Designing a minibinder for a Methylococcus head-to-tail stopper

How can a small helical protein cover an oily surface without stranding the polar groups around it? The site on this target, a head-to-tail stopper from Methylococcus (possibly one domain of it), spans a largely hydrophobic helix face, nearby strands, and loops carrying both positive and negative charges. A binder has to displace water from the nonpolar parts while leaving the rest solvated or paired.

Target sequence: MDLEAVNAVCLSTFGEPVILWPDRTEPPPVHLTGIVSVPAGLERPGPMGAPRPEADPRLTVRSADLPAIHMGDPLKVRGVPYSIASRIDRLDGLTTLILRPR

Starting binder, 78 residues: MSIEELLEEFFRKRLGKVLSEEDFELVFEMIKTNFKLLLGEGESPEDYRKVLEEKGEKLVKNLKKLIKKEKKRKEEKN

This is the structural model for those sequences.
Amino acid sequence: MDLEAVNAVCLSTFGEPVILWPDRTEPPPVHLTGIVSVPAGLERPGPMGAPRPEADPRLTVRSADLPAIHMGDPLKVRGVPYSIASRIDRLDGLTTLILRPR
Amino acid sequence: MSIEELLEEFFRKRLGKVLSEEDFELVFEMIKTNFKLLLGEGESPEDYRKVLEEKGEKLVKNLKKLIKKEKKRKEEKN
Repeated sequence: MDLEAVNAVCLSTFGEPVILWPDRTEPPPVHLTGIVSVPAGLERPGPMGAPRPEADPRLTVRSADLPAIHMGDPLKVRGVPYSIASRIDRLDGLTTLILRPR
Repeated sequence: MSIEELLEEFFRKRLGKVLSEEDFELVFEMIKTNFKLLLGEGESPEDYRKVLEEKGEKLVKNLKKLIKKEKKRKEEKN
């Protein structure tokens, strides 16, 4: 069983569209798929059905799909703009980006 | 019931017939990893159950497609 392919299926199933550099022409926008999560330390949701407070979400993408980025670079998830605050290189071929709301 | 037992029950019931025990164990480890990436830390069994309700059958369907493709590809190599 090809475990890389299994991981790719999981990523495509749980992942969301991401647009890196959404308003740029050089380099142009890059379309990625990534898993978006909210760190546990920001778990103060409102009443059931209320919008959650703004948090510093994490975006996990395939390292092979991620171009050369710089901290502060813009991206959009679900139409919401973020800045890349930091980068965590994982050992499993994935990269996690910590996002800051813009 | 623990979060792992909840996930194992869901996926073994649906994938156990199409994967060897060895392959299931490997696939299940990848499934657990991706659930943790999605839900993060501090999640509850209810959060996992909600994701299973929303995406679990789709994941199973997509994994079955992959499994079928790999069997067909292996047959063509022979």

All structures here, and every rise or fall in binding, come from computation and have not been checked by experiment. Each mutant is compared with the baseline, the best design so far, which is initially the starting binder.

1. What does isoleucine in place of Leu63 do in the binder's third helix? Predicted binding is unchanged. Leucine rests against target Val9, whereas isoleucine only grazes it. Loosening this contact has no evident cost here, and the baseline keeps leucine.

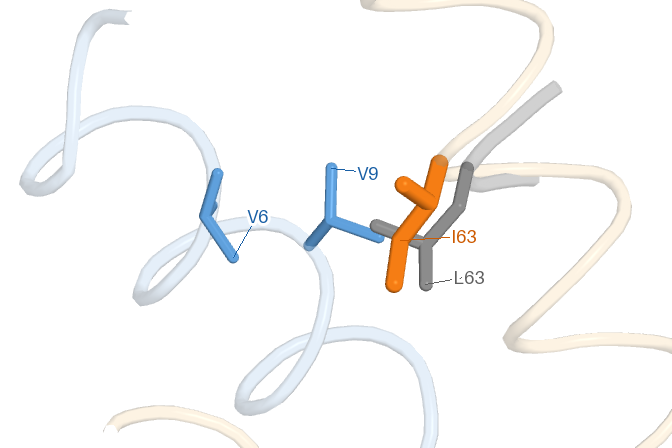
Isoleucine replaces binder Leu63 near target Val6 and Val9, with the old side chain gray, the new one orange and the target's residues blue. Throughout, dashed lines are the polar contacts of just the one model drawn; the text goes by what most predictions agree on, which may be fewer bonds.

2. What follows from arginine in place of Lys74, near the end of that helix? The mutation leaves predicted binding about the same. Lysine has no lasting contact with the target, and arginine merely brushes target Met1. The charge is conserved and the position appears peripheral. Lysine stays.

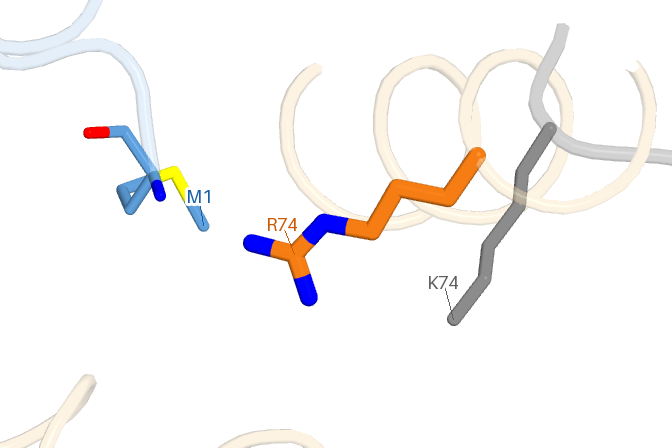
Arginine replaces binder Lys74 near target Met1.

3. How does isoleucine in place of Leu59, in the third helix, compare? Predicted binding holds steady. Leucine covers target Val9, Cys10, Thr13 and Phe14, while isoleucine keeps only Thr13 and Phe14. New contacts elsewhere, including binder Val51 against target Phe14, may compensate. The mutation is not kept.

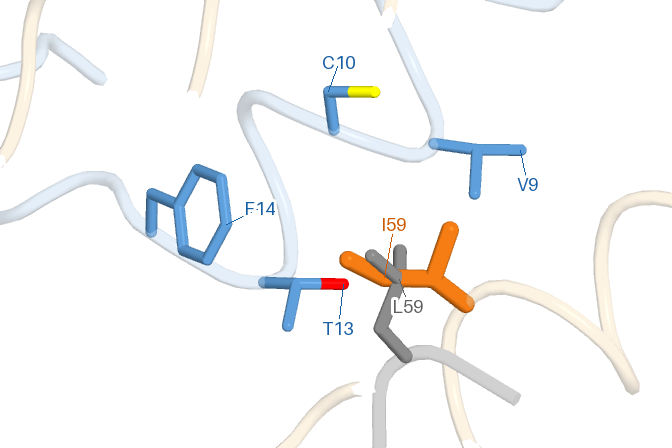
Isoleucine replaces binder Leu59 beside target Val9, Cys10, Thr13 and Phe14.

4. What about valine in place of Leu37, in the second helix? Predicted binding is improved, and this mutant becomes the baseline. Both residues lie against Ile35 and Thr60 on the target's strands and make a backbone hydrogen bond to target Ser37. Binder Met30 also gains contact with target Leu3. The shorter side chain may let the helix sit more comfortably, though the local contacts show no difference.

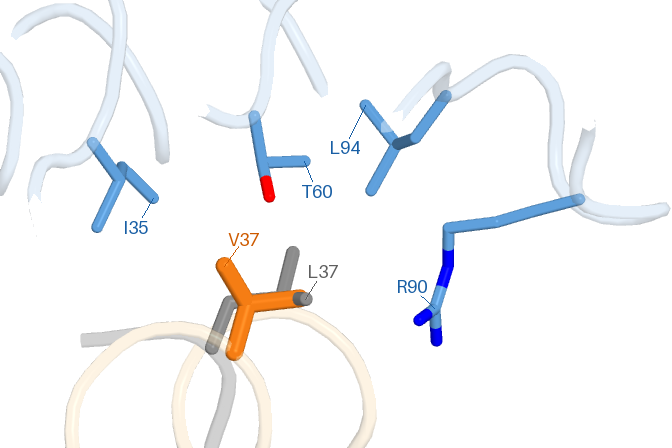
Valine replaces binder Leu37 among target Ile35, Thr60, Arg90 and Leu94.

5. What happens with valine in place of Met30, in the same helix? Predicted binding is reduced. Methionine touches target Leu3, Val6 and Asp92; valine keeps Leu3 and Val6 but trades Asp92 for Asn7. Binder Lys55 also loses a hydrogen bond to the backbone of target Thr13. Methionine's long, flexible chain probably spans this space better, and it is retained.

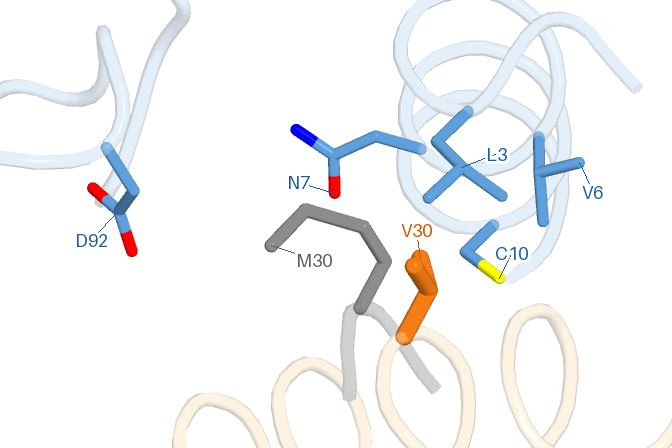
Valine replaces binder Met30 near target Leu3, Val6, Asn7, Cys10 and Asp92.

6. How does the second helix respond to tyrosine in place of Leu38? There is no clear change in predicted binding. The ring meets target Phe14 and Ile35 just as leucine does, so there seems to be room for it. The hydrogen bond from binder Lys55 disappears again, this time without a net penalty, which suggests it is dispensable. Leucine remains.

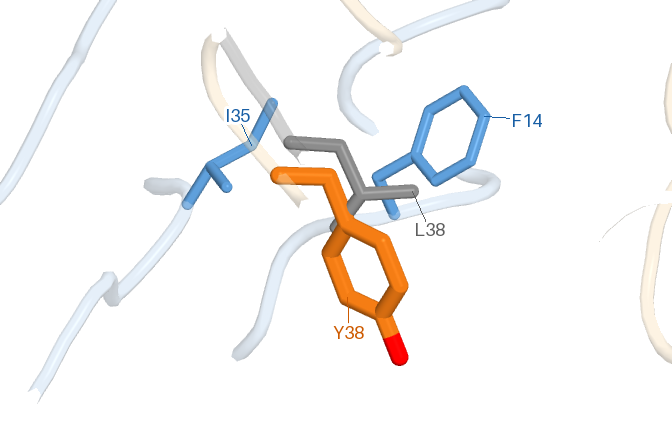
Tyrosine replaces binder Leu38 beside target Phe14 and Ile35.

7. What is the effect of phenylalanine in place of Leu63? Predicted binding is sharply reduced, and the baseline stands. The ring adds target Val6 to leucine's contact with Val9, and binder Leu26 and Asn62 gain contacts too. However, binder Val27 leaves target Val6, and binder Asn34 loses both its hydrogen bond to target Asn7 and its contact with Phe14. In this setting, the extra bulk seems to disturb the neighboring helix.

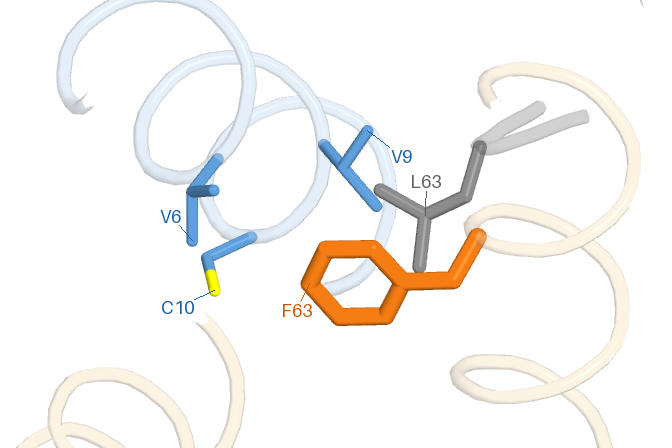
Phenylalanine replaces binder Leu63 near target Val6, Val9 and Cys10.

8. What does isoleucine in place of Phe35 do in the binder's second helix? It improves predicted binding and is carried forward alongside Val37. Either side chain touches target Phe14, and binder Lys55 now also lies against target Thr13. An aromatic pairing is apparently unnecessary, and the smaller hydrophobe may let the helices settle better around the target's ring.

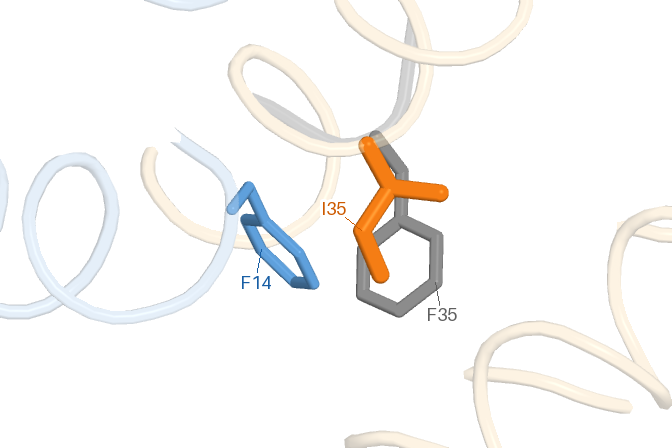
Isoleucine replaces binder Phe35 beside target Phe14.

9. How does tryptophan in place of Val37 fare? Predicted binding is greatly reduced, so valine stays. Valine's contacts with target Ile35 and Thr60 vanish, along with the backbone hydrogen bond to Ser37. Tryptophan lies instead against target Arg58, Arg90 and Thr96. Together with the leucine comparison, this points to a tight space suited to a small side chain.

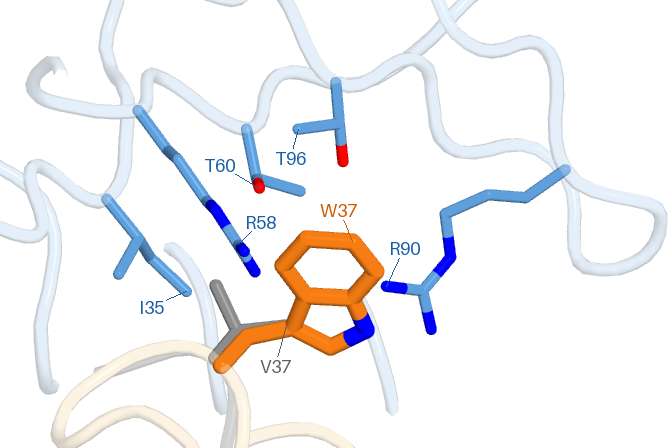
Tryptophan replaces binder Val37 among target Ile35, Arg58, Thr60, Arg90 and Thr96.

10. What comes of proline in place of Leu66, in the third helix? The result is a large reduction in predicted binding, and the mutant is dropped. Leucine covers target Ala5 and Val6, whereas proline meets only Val9. Proline also lacks the backbone NH needed for helical hydrogen bonding, so a distorted helix probably compounds the lost packing.

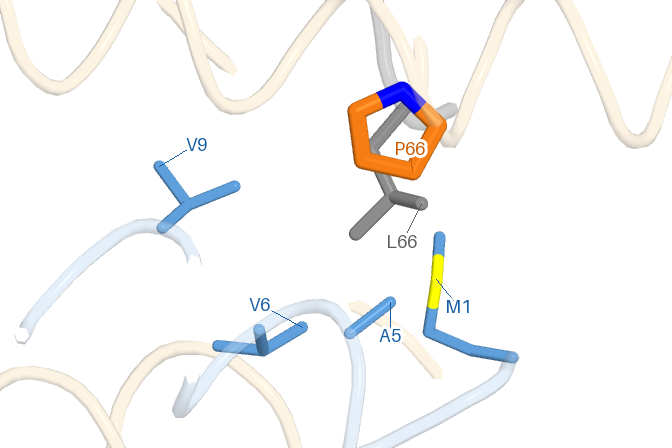
Proline replaces binder Leu66 near target Met1, Ala5, Val6 and Val9.

11. What does isoleucine in place of Leu59 do now that the baseline carries Val37 and Ile35? Predicted binding is reduced, and leucine is kept. Isoleucine holds target Val9, Cys10 and Thr13 but lets go of Phe14, as does binder Val51. In mutant 3 both touched Phe14 and the mutation was neutral, so uncovering that ring is a plausible cause.

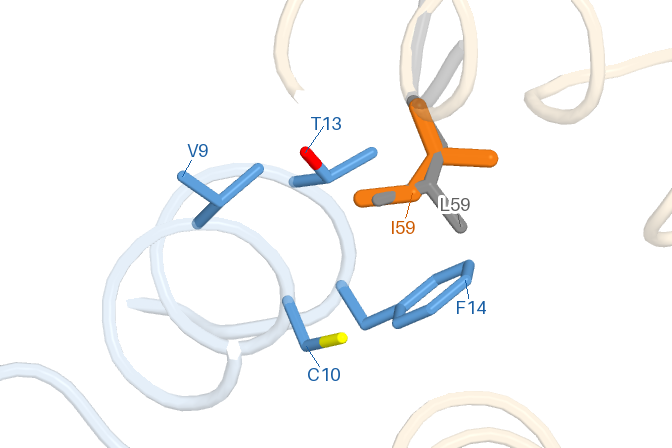
Isoleucine replaces binder Leu59 beside target Val9, Cys10, Thr13 and Phe14.

12. How does methionine in place of Glu70, late in the third helix, compare? Predicted binding is essentially unchanged. The mutation removes a negative charge near target Asp2 and adds contact with target Met1, which binder Asp23 also gains and binder Ile67 loses. Repulsion at this edge may be weak because water screens it. Glutamate stays.

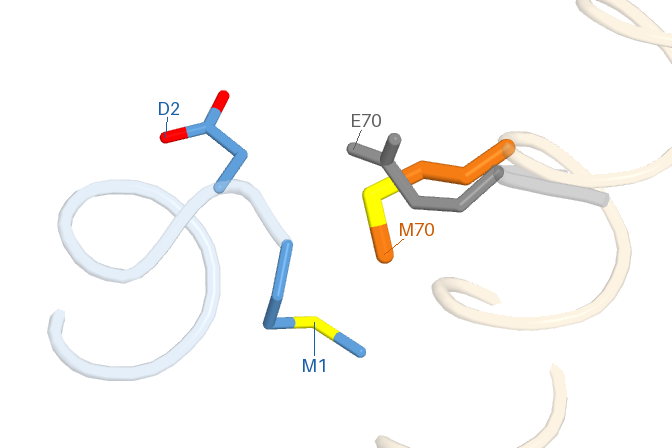
Methionine replaces binder Glu70 near target Met1 and Asp2.

13. What does phenylalanine in place of Leu63 do on the present baseline? Predicted binding is greatly improved, making this the new baseline. The ring extends from target Val9 to Val6 and Cys10. Binder Asn34 keeps its hydrogen bond and gains contact with target Ile35, although binder Lys55, Leu59 and Leu66 give up some packing. The only sequence difference from mutant 7 is isoleucine at binder position 35, so removing the ring there may allow a ring here to fit.

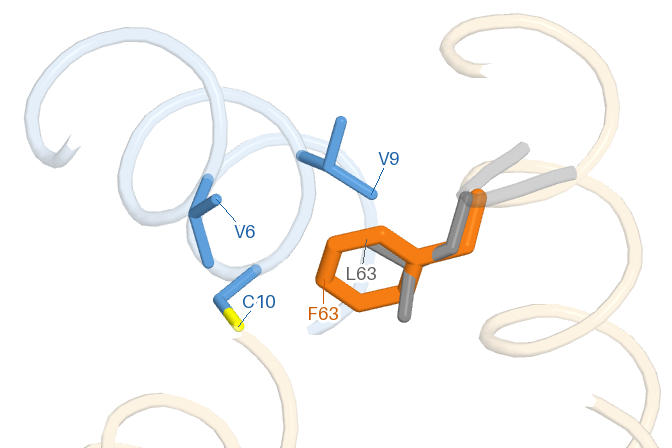
Phenylalanine replaces binder Leu63 near target Val6, Val9 and Cys10.

14. What about methionine in place of Leu38? Predicted binding is reduced by a wide margin, and leucine stays. Contact with target Phe14 and Ile35 persists, but the adjoining binder loop loses the backbone hydrogen bond from Gly40 to target Ala40 and the salt bridge from Glu41 to target Arg90. A flexible chain may support this loop less well than leucine does. Tyrosine, tolerated on an earlier baseline, is also stiffer than methionine.

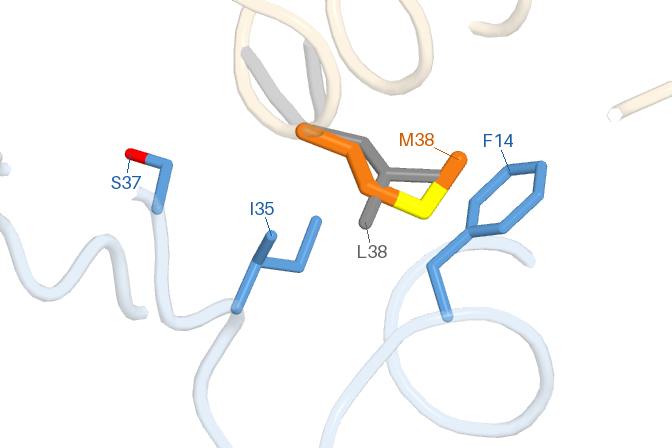
Methionine replaces binder Leu38 near target Phe14, Ile35 and Ser37.

15. What happens in that loop with histidine in place of Gly40? The mutant shows much reduced predicted binding and is set aside. Histidine touches target Pro39 and Ala40 and still hydrogen bonds to the Ala40 backbone. Yet binder Asn34 loses its hold on target Asn7 and Phe14. Glycine may permit a close approach or a backbone turn that histidine cannot match without shifting the binder.

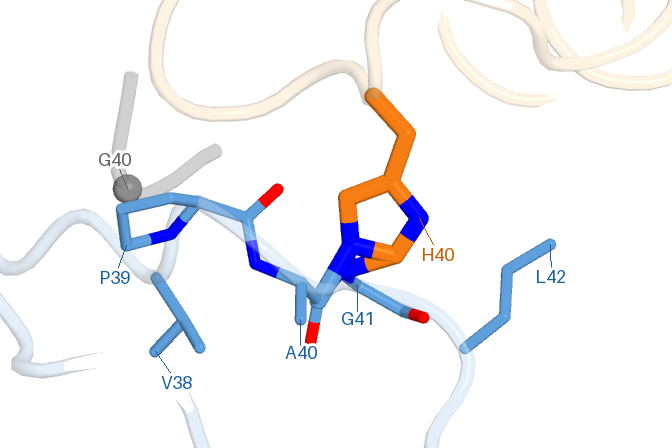
Histidine replaces binder Gly40 near target Val38, Pro39, Ala40, Gly41 and Leu42, with the old binder laid onto the new pose.

16. What is the effect of lysine in place of Glu41, next along the loop? Predicted binding is reduced. Glutamate forms a salt bridge with target Arg90, while lysine, sharing arginine's positive charge, finds no stable partner. Binder Gly40 also loses its backbone hydrogen bond, suggesting that the charge pair helps position the loop. The baseline keeps glutamate.

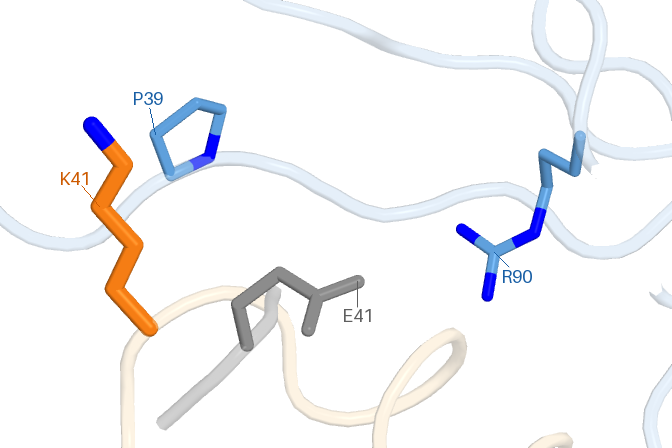
Lysine replaces binder Glu41 near target Pro39 and Arg90.

17. How does tyrosine in place of Asn34, in the second helix, fare? Predicted binding is strongly reduced, so asparagine remains. Tyrosine preserves the hydrogen bond to target Asn7 and the contacts with Cys10, Phe14 and Ile35, and it also reaches Leu11 and Leu94. But binder Met30 leaves target Asp92, and binder Gly40 loses its backbone hydrogen bond. The ring may act as a wedge, adding local contact while displacing its neighbors.

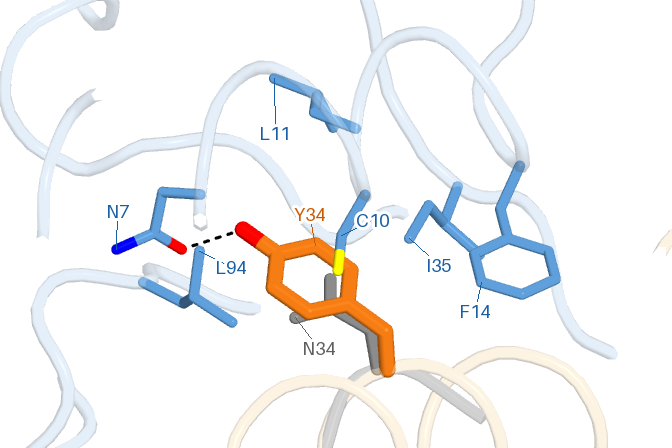
Tyrosine replaces binder Asn34 among target Asn7, Cys10, Leu11, Phe14, Ile35 and Leu94.

18. What does alanine in place of Leu66 do? It reduces predicted binding and is not kept. Leucine now lies against target Met1, Ala5 and Val9, whereas alanine scarcely reaches Met1 and Val9. The salt bridge from binder Glu41 is lost as well. Because alanine suits helices, this result suggests that leucine's nonpolar bulk matters in its own right.

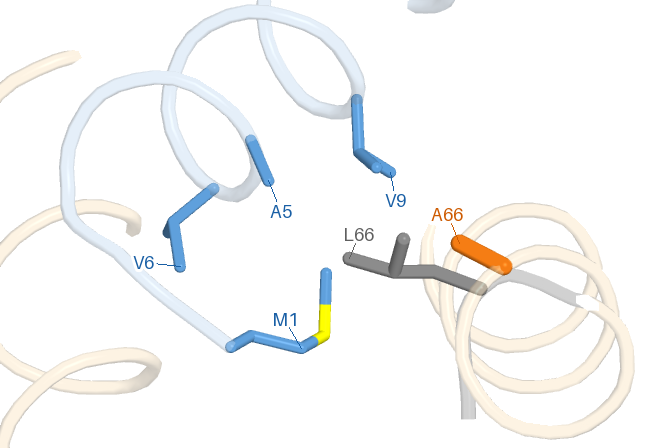
Alanine replaces binder Leu66 near target Met1, Ala5, Val6 and Val9.

The best design overall is mutant 13, with isoleucine in place of Phe35, valine in place of Leu37 and phenylalanine in place of Leu63. Its predicted binding is greatly improved over the starting binder's, and its interface is modelled with confidence.

Final binder: MSIEELLEEFFRKRLGKVLSEEDFELVFEMIKTNIKVLLGEGESPEDYRKVLEEKGEKLVKNFKKLIKKEKKRKEEKN

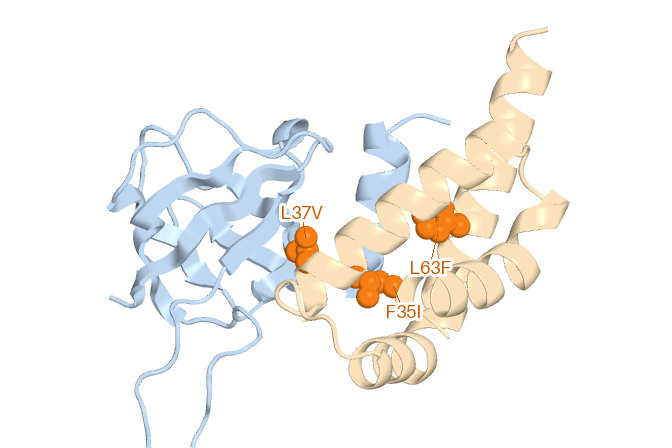
The final complex shows the target in pale blue and the binder in pale orange, with side chains that differ from the start as orange spheres.

What does this target want from a binder? The predictions favor hydrophobic cover along its helix: a long, flexible Met30 over target Leu3 and Val6, Leu66 over Ala5 and Val9, and Phe63 over Val6, Val9 and Cys10, provided binder position 35 is isoleucine rather than phenylalanine. Around target Phe14 they favor binder Ile35, Leu38 and Leu59, and against the strands a compact Val37.

They also favor well-placed polar links: a small Asn34 bonded to target Asn7, Gly40 against the backbone of target Ala40, and a negative Glu41 opposite target Arg90. Binder positions 70 and 74 appear indifferent to the mutations tried. The predictions argue against large rings at binder positions 34, 37 and 40, shortened side chains at 30 and 66, methionine at 38, a positive charge at 41, and proline within the third helix. Added contact is not enough if it displaces existing interactions, and a mutation that fares poorly on one baseline can be favored on another.